# Designing a minibinder for a Finegoldia alkaline-shock protein

The target is an alkaline-shock protein from Finegoldia, possibly a single domain of it: MNNKFNNGSVKISNDIISLIAAEACMEVEGVKAIMTPQSEKVNIQKGAQKSVIIEILDNAVNVRAHIEVDSEYNIKDVCYKVQKKIKENIGMMTGLVVINVDVVCEKISI

The starting binder has 73 residues: SEEDEEEFAELFIKALRLYSKLKKKLAKKKGKKGKKIKELLKRIMEILNEMIMNGEADIEAMEERIEEIMEEV

Predicted starting complex, target first:
């Protein structure tokens, strides 16, 4: 169900926020794919919301992202950069305050 | 419909990637080329904001506007 904007309040769709976050994940070097919590690869256009879980409370946003990381990269560094990129992009594009970003490395590719 | 949602998502991702590409180009350019890139960035951000606020409304109009920017890059 898409959340639509109305008079007197602004509501941004969770689907749009998940697209912003999913693309942000893929912008970080070392991220090979976005994943479901069941370690299945996700096509961003069809299922960003399956890999990036959004919770919005009073214009504050919590994000949980599931990713595959290239084994040649430091996993902690990649996850930190993903957290930073997600927070930056959501904040810049939507104006919503991102409270927390959890990044879960579901798979390490060799 | 699901087809419209997928079409919107594809277009939105295309716009996001164009924005990111233009930002990277701006970091490397100055002078008149930099001014043109800043203008394109403003235009693509306006489109992104409209898509964020309106959702999948008028996908064809948004696509045409994005293509115009791509032709100017």
């Amino acid at each position: 169900m898409n959340n639509k904007f109305n008079n007197g309040s602004v509501k941004i769709s969770n689907d749009i926020i998940s697209l912003i976050a999913a693309e942000a994940c893929m912008e970080v070097e070392g991220v090979k794919a976005i994943m479901t919590p069941q370690s299945e690869k996700v096509n961003i256009q069809k299922g960003a919301q399956k890999s990036v879980i959004i919770e919005i409370l009073d214009n504050a946003v919590n994000v949980r992202a599931h990713i595959e990381v290239d084994s040649e990269y430091n996993i902690k560094d990649v996850c930190y950069k993903v957290q930073k990129k997600i927070k930056e992009n959501i904040g810049m594009m939507t104006g919503l305050v991102v409270i927390n970003v959890d990044v879960v490395c579901e798979k390490i590719s060799i | 419909s699901e087809e419209d949602e997928e079409e919107f998502a594809e277009l939105f991702i295309k716009a996001l990637r164009l924005y990111s590409k233009l930002k990277k180009k701006l970091a490397k350019k100055k002078g008149k080329k930099g001014k043109k890139i800043k203008e394109l960035l403003k235009r693509i951000m306006e489109i992104l904001n409209e898509m964020i606020m309106n959702g999948e409304a008028d996908i064809e109009a948004m696509e045409e506007r994005i293509e115009e920017i791509m032709e100017e890059v």

Every structure here, and every gain, loss or lack of change, is computed rather than measured.

## 1. What do Phe8→Leu, Ala9→Asn and Tyr19→Phe do?

In the binder's first helix, Phe8 rests against target Ile16, Ala9 against target Leu19 and Gln45, and Tyr19 against target Met92 and Met93. The variant is predicted to diminish binding sharply. It has no reliable pose, leaving the cause uncertain, though a polar asparagine may sit poorly against the target's leucine.

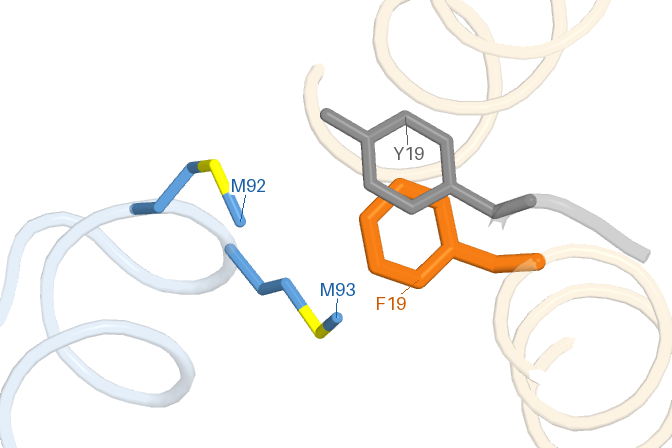
Tyr19→Phe beside target Met92 and Met93, with the old side chain gray, the new one orange and target residues blue. Only one of the repeated predictions is pictured each time, with dashes for its possible hydrogen bonds; some don't hold up in repeat predictions, and the text doesn't count them.

## 2. How does the binder take Glu10→Lys, Leu16→Glu and Ile52→Leu?

Glu10 touches target Gln45, and Leu16 meets target Glu23 and Met93. From the second helix, Ile52 reaches target Ile12, Ile16 and Met93. The modelled interface deteriorates badly, and no dependable pose emerges. One plausible cause is the new Glu16, which would bring negative charge to the target's own Glu23.

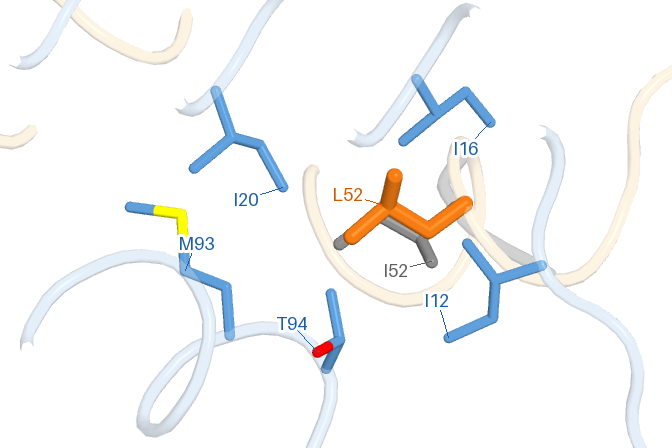
Ile52→Leu, laid onto the earlier pose, near target Ile12, Ile16 and Met93.

## 3. What follows from Glu5→Gln, Glu6→Asp and Met51→Leu?

Glu5 has no steady partner, Glu6 leans on target Lys46, and Met51 only grazes target Ile16. Predicted binding is essentially unchanged, and the starting design stays. Asp6 forms a salt bridge with target Lys46 and a hydrogen bond to the backbone of target Gln45. Binder Leu16 gains target Ile20 while Ala9 loses target Leu19, so gains and losses may cancel.

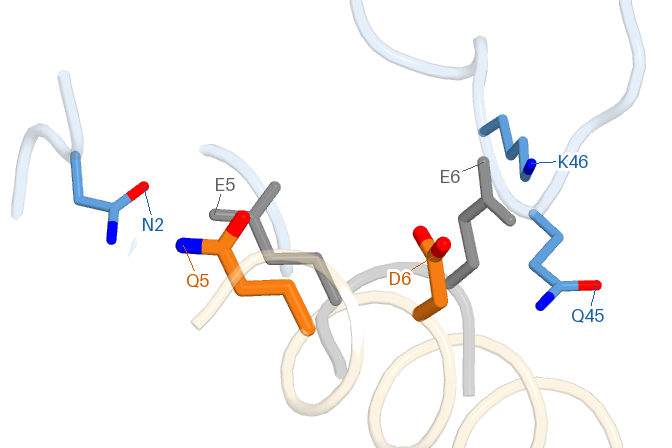
Glu6→Asp and Glu5→Gln with target Asn2, Gln45 and Lys46.

## 4. What about Glu5→Gln with Phe12→Tyr?

Glu5 makes no lasting contact, whereas Phe12, in the first helix, lies against target Ile16, Leu19 and Ile20. This pair is predicted to diminish binding greatly. Tyr12 keeps the same neighbours, and binder Met45 and Leu48 even gain contact with target Met93. Since Gln5 also appeared in a neutral variant, suspicion falls on the tyrosine hydroxyl, which these hydrocarbon side chains cannot hydrogen-bond.

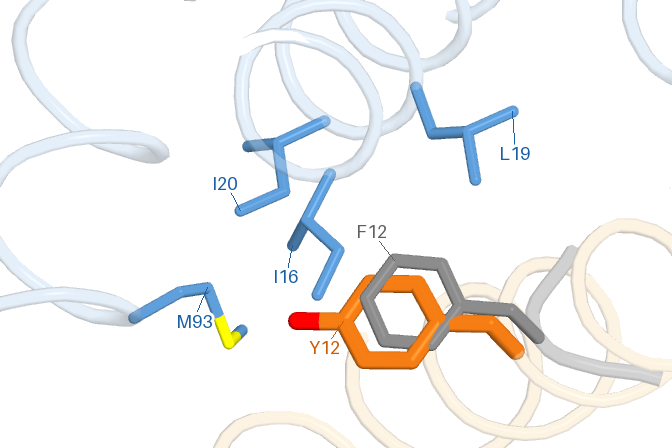
Phe12→Tyr among target Ile16, Leu19, Ile20 and Met93.

## 5. Where do Glu5→Gln, Lys23→Leu and Met53→Lys lead?

Of the original residues, only Met53 in the second helix has a steady partner, target Val10. The modelled interface deteriorates. None of the new side chains holds on to the target. Trading a hydrophobic contact for an unpartnered charge may contribute, but the mutations cannot be separated.

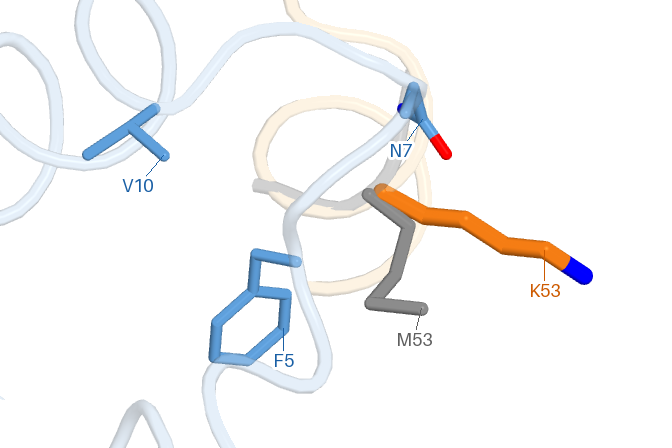
Met53→Lys near target Phe5, Asn7 and Val10.

## 6. How do Phe12→Tyr, Met45→Tyr and Asn54→Glu combine?

Phe12 covers target Ile16, Leu19 and Ile20. In the second helix, Met45 brushes target Met92 and Asn54 has no regular contact. Together the mutations are predicted to diminish binding. Tyr45 hydrogen-bonds to the backbone of target Met92 and meets target Met93, while Glu54 stays free. Those additions may fail to offset Tyr12, which again puts a hydroxyl on a greasy patch.

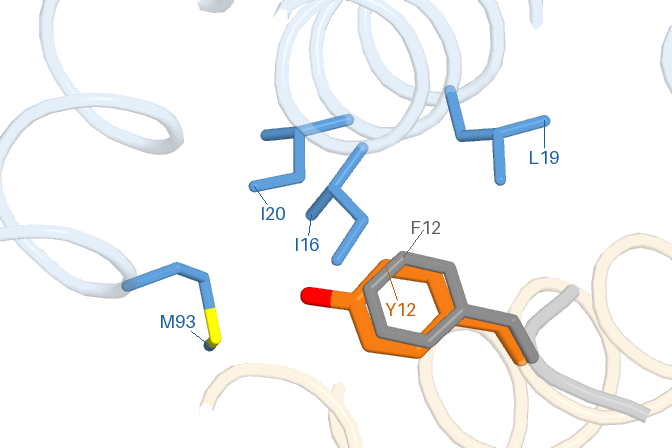
Phe12→Tyr next to target Ile16, Leu19 and Ile20.

## 7. What comes of Lys23→Val, Met51→Phe and Glu56→Leu?

Neither Lys23 nor the loop residue Glu56 engages the target steadily, and Met51 just skims target Ile16. The modelled interface deteriorates severely. The new hydrophobic side chains add no firm contacts, and binder Ile52 loses target Ile16. The bulkier Phe51 may disturb its neighbour, although the contacts hardly explain so large a drop.

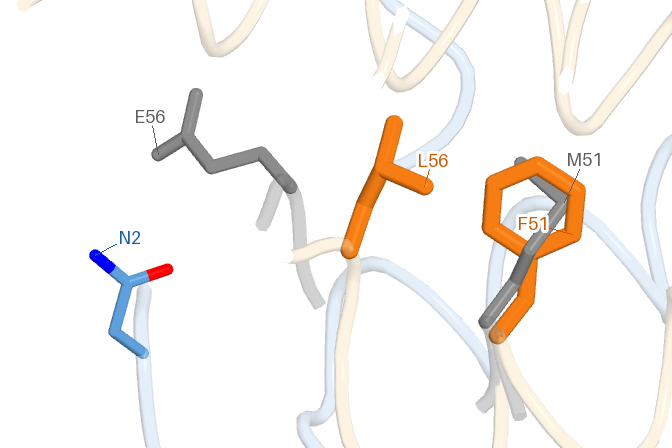
Met51→Phe and Glu56→Leu with target Asn2.

## 8. What happens with Glu5→Asp, Phe12→Lys and Ser20→Ile?

Along the first helix, Glu5 is unpartnered, Phe12 sits on target Ile16, Leu19 and Ile20, and Ser20 lightly touches target Glu27. The variant is predicted to diminish binding steeply, with no trustworthy pose. Lys12 is the likeliest cause, since burying a charge among hydrophobic residues is costly.

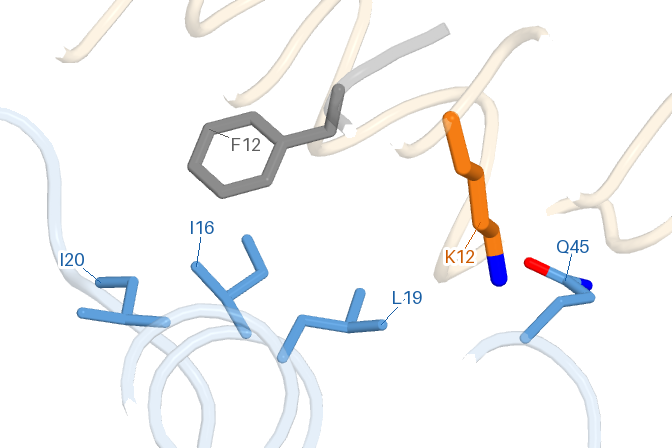
Phe12→Lys with target Ile16, Leu19, Ile20 and Gln45.

## 9. What is the effect of Lys23→Met and Asn49→Gln?

Lys23 has no stable contact, and Asn49, in the second helix, only just reaches target Met93. The pair is predicted to boost binding, making this the best design so far. Met23 stays clear of the target, while the longer Gln49 brushes target Met92 and Met93. Binder Leu16 gains target Ile20 and Met45 gains target Met93, though Glu6 loses target Lys46. Snugger hydrophobic packing may be the reason.

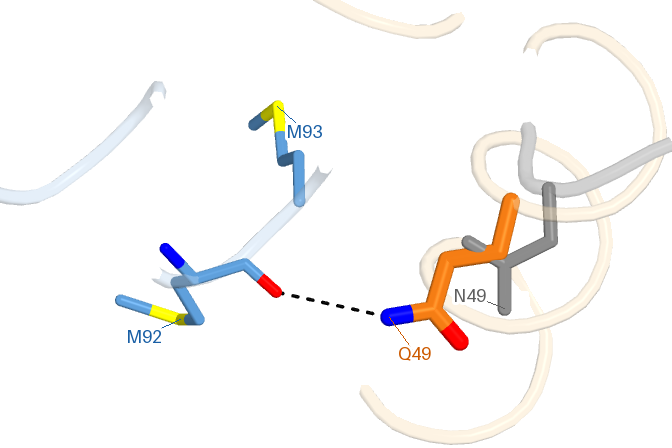
Asn49→Gln beside target Met92 and Met93.

## 10. How do Glu10→Gly, Ile13→Ala and Tyr19→Leu fare?

In the best design so far, Glu10 touches target Gln45, Ile13 spans target Leu19, Ile44 and Gln45, and Tyr19 meets target Met93. The modelled interface deteriorates drastically, leaving no credible pose. All three side chains shrink, which probably removes packing, and glycine may also loosen the first helix.

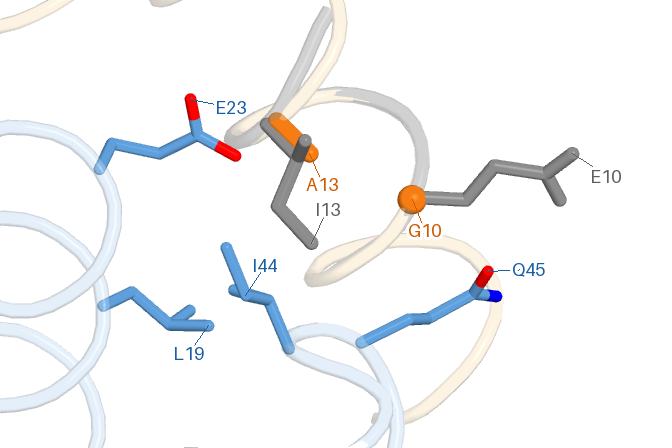
Ile13→Ala and Glu10→Gly, laid onto the earlier pose, near target Leu19, Ile44 and Gln45.

## 11. What changes with Phe8→Asp, Glu10→Leu and Leu16→Tyr?

Phe8 contacts target Ile16, Glu10 contacts target Gln45, and Leu16 nestles against target Ile20, Glu23 and Met93. These mutations are predicted to diminish binding heavily. Leu10 keeps its partner and Tyr16 adds hydrogen bonds to target Glu27 and Asn89, but Asp8 leaves the target. The new polar bonds may not repay the lost aromatic packing, or tyrosine may be too large here.

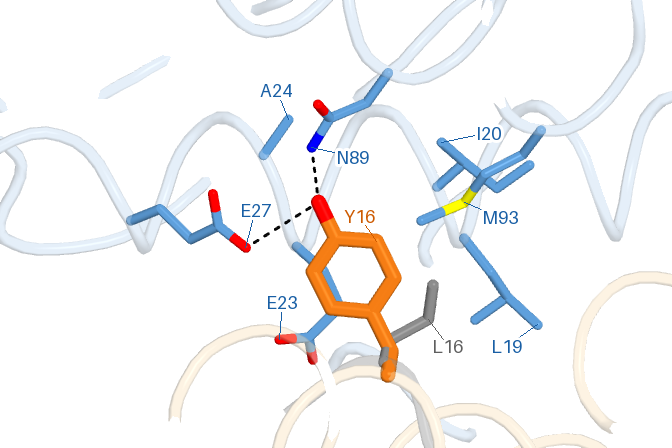
Leu16→Tyr among target Ile20, Glu23, Glu27, Asn89 and Met93.

## 12. What do Ala9→Ile, Glu10→Lys and Ile13→Val bring?

All three first-helix residues touch target Gln45; Ala9 also meets target Leu19, and Ile13 meets both that leucine and target Ile44. The modelled interface improves, and these mutations are carried forward.

Ile9 rests on target Leu19, Val13 on target Ile44 and Gln45, and Lys10 scarcely makes contact. The pose shifts: binder Ser20 hydrogen-bonds to target Glu23 and Lys24 reaches target Glu27, while contacts with target Val10 and Ile12 disappear. Growing one side chain and trimming another a turn away may seat the helix better.

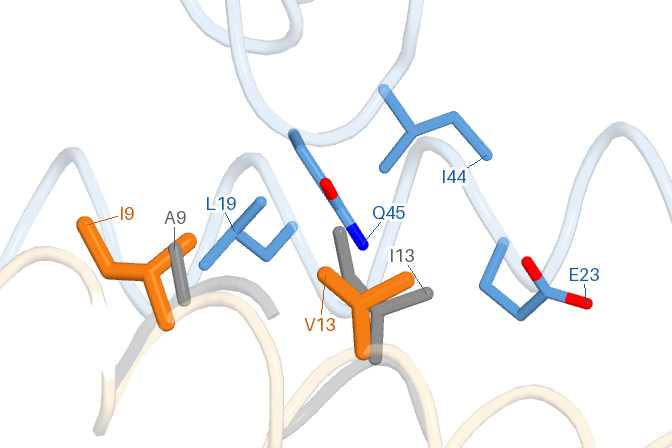
Ile13→Val and Ala9→Ile with target Leu19, Ile44 and Gln45.

## 13. How does the design respond to Leu16→Tyr, Ser20→Gly and Ile52→Trp?

Leu16 now contacts target Leu19, Ile20, Glu23 and Met93. Ser20 lies by target Glu23 and Glu27, and Ile52 sits on target Ile16 and Met93. The modelled interface deteriorates dramatically, and the binder finds no convincing pose. The large rings may crowd the space around target Met93, while glycine gives up the serine's hydrogen bond.

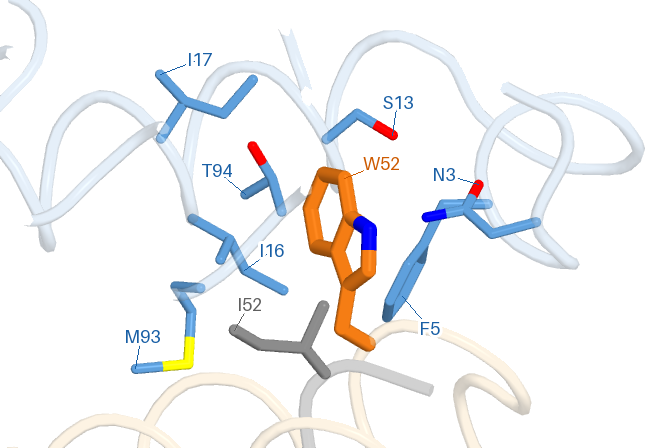
Ile52→Trp near target Phe5, Ile16, Met93 and Thr94.

## 14. What results from Ser20→Asn, Lys24→Arg and Met45→Leu?

Ser20 hydrogen-bonds to target Glu23, both it and Lys24 touch target Glu27, and Met45 lies against target Met92 and Met93. This variant is predicted to boost binding and becomes the best design so far.

Asn20 hydrogen-bonds to target Asn89, Arg24 forms a salt bridge with target Glu27, and Leu45 keeps both methionine contacts. Binder Ile9 also gains target Gln45, while Val13 loses target Ile44. The benefit plausibly comes from matching polar partners while preserving hydrophobic packing, though no mutation is tested alone.

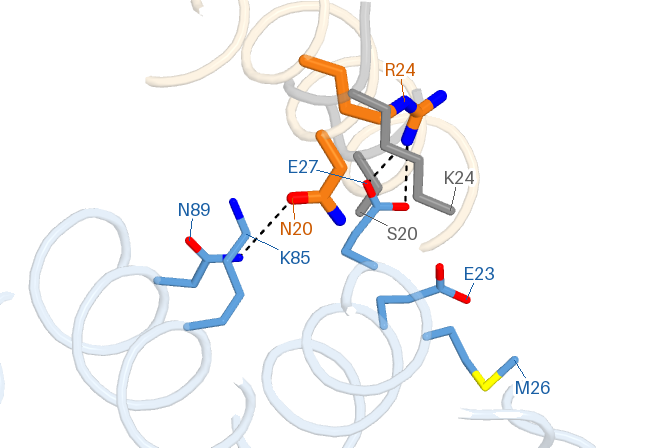
Ser20→Asn and Lys24→Arg with target Glu23, Glu27 and Asn89.

## 15. What about Val13→Met, Tyr19→His and Arg24→Glu?

On the first helix, Val13 touches target Gln45, Tyr19 touches target Met93, and Arg24 pairs with target Glu27. The set is predicted to diminish binding substantially. Met13 adds target Leu19 and Ile44, and His19 keeps its contact, but the salt bridge vanishes, as does binder Asn20's hydrogen bond. Repulsion between the new Glu24 and target Glu27 is a likely contributor.

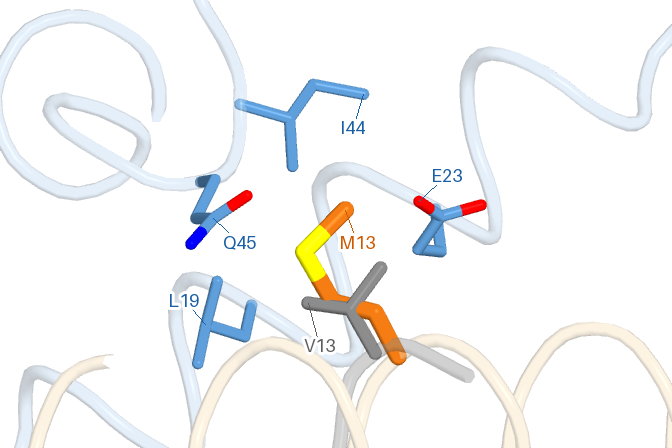
Val13→Met beside target Leu19, Ile44 and Gln45.

## 16. Where do Arg24→Val, Leu48→Asp and Ile52→Thr leave the design?

Arg24 bridges to target Glu27. In the second helix, Leu48 and Ile52 both press on target Met93, and Ile52 also on target Ile16. The modelled interface deteriorates profoundly, with no reliable pose. Valine cannot form the salt bridge, and the other mutations make a hydrophobic face polar, so all three may contribute.

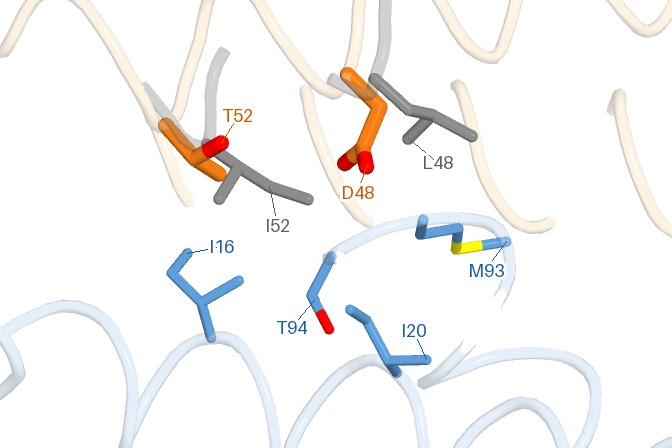
Ile52→Thr and Leu48→Asp, laid onto the earlier pose, near target Ile16, Ile20 and Met93.

## 17. How do Ile9→Thr, Leu16→Val and Leu48→Arg play out?

Ile9 meets target Leu19 and Gln45, Leu16 sits among target Leu19, Ile20, Glu23 and Met93, and Leu48 shares that methionine. The combination is predicted to diminish binding severely, and its pose is uncertain. Smaller side chains probably leave gaps, while arginine would push a charge into hydrophobic packing.

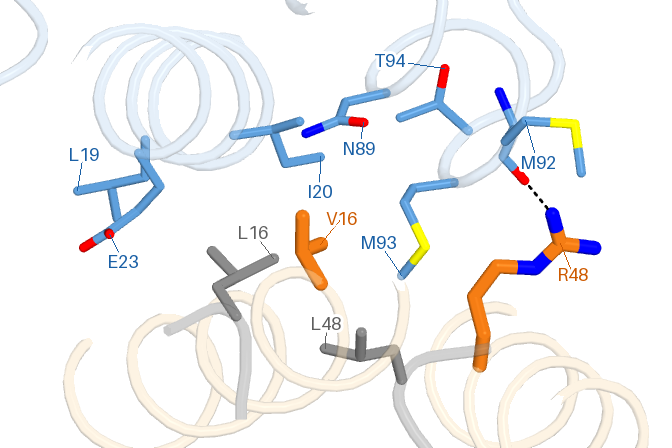
Leu16→Val and Leu48→Arg around target Leu19, Ile20 and Met93.

## 18. What do Arg17→Thr and Leu48→Phe do together?

Arg17, in the first helix, forms a salt bridge with target Glu23, and Leu48 rests on target Met93. The modelled interface deteriorates sharply. Thr17 manages only a hydrogen bond to the glutamate. Phe48 keeps the methionine, but binder Gln49 loses its hold on target Met92 and Met93, and Phe8 loses target Ile16. Both the missing charge pair and crowding by the ring could be responsible.

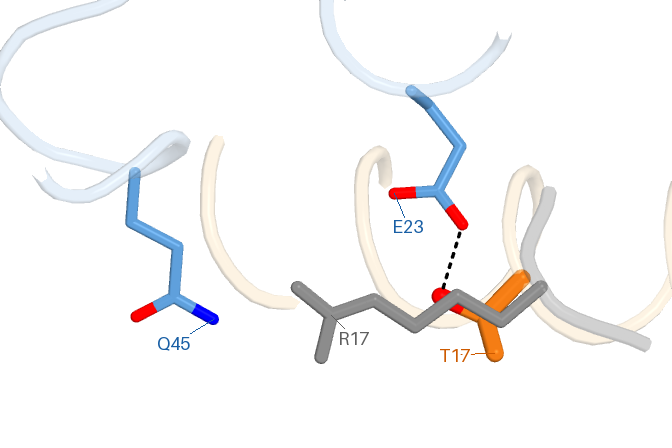
Arg17→Thr near target Glu23 and Gln45.

## 19. What happens with Tyr19→Phe and Met70→Asp?

Tyr19 lies on target Met93, while Met70, in the third helix, has no steady target contact. The modelled interface holds about level, and the best design so far stays. Phe19 touches target Met92 and Met93, and Asp70 remains unengaged. The tyrosine's hydroxyl thus seems dispensable, hinting that the other mutations drove the first variant's loss.

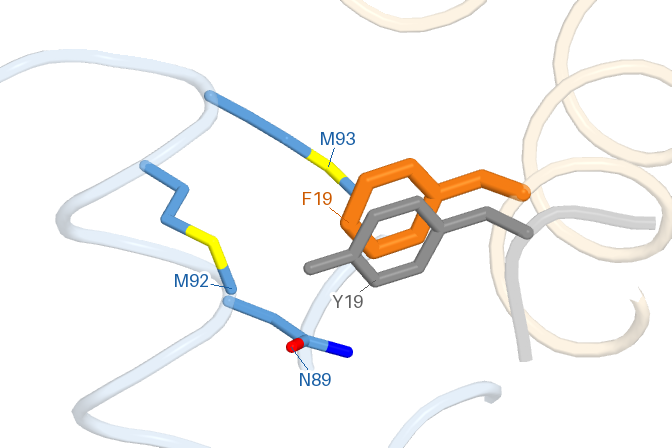
Tyr19→Phe with target Asn89, Met92 and Met93.

## The design and its target

The best design overall is variant 14, which combines Ala9→Ile, Glu10→Lys, Ile13→Val, Ser20→Asn, Lys23→Met, Lys24→Arg, Met45→Leu and Asn49→Gln. Its interface is modelled with confidence and improves greatly on the start.

Its sequence is: SEEDEEEFIKLFVKALRLYNKLMRKLAKKKGKKGKKIKELLKRILEILQEMIMNGEADIEAMEERIEEIMEEV

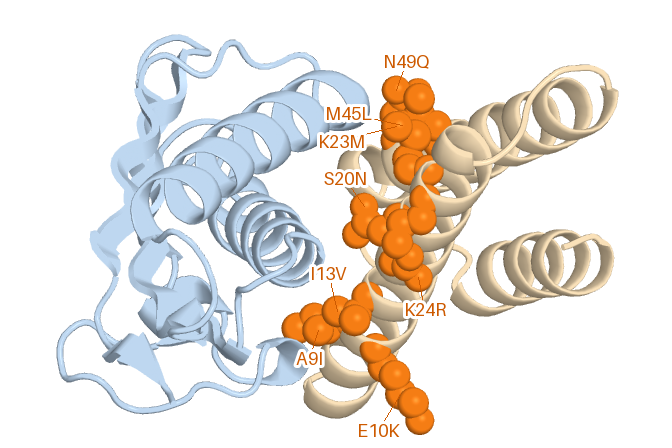
The final complex, with the target pale blue, the binder pale orange and mutated side chains as orange spheres.

The predictions favor a closely fitted hydrophobic face over target Ile16, Leu19, Ile20, Met92 and Met93. The binder's first helix supplies Phe8, Ile9, Phe12, Leu16 and an aromatic ring at 19, with a compact Val13 against target Gln45. Its second helix adds the aliphatic Leu45, Leu48 and Ile52.

Beside that face, they favor positive charge at binder positions 17 and 24, opposite target Glu23 and Glu27. Amides supply hydrogen bonds, from binder Asn20 to target Asn89 and from binder Gln49 to the backbone of target Met92.

Although the mutations come in groups, the predictions argue against charges at binder positions 8, 12, 16 and 48, a hydroxyl at 12, large rings at 16, 48 and 52, and removing either arginine. Extra hydrogen bonds do not appear to make up for disturbed hydrophobic packing.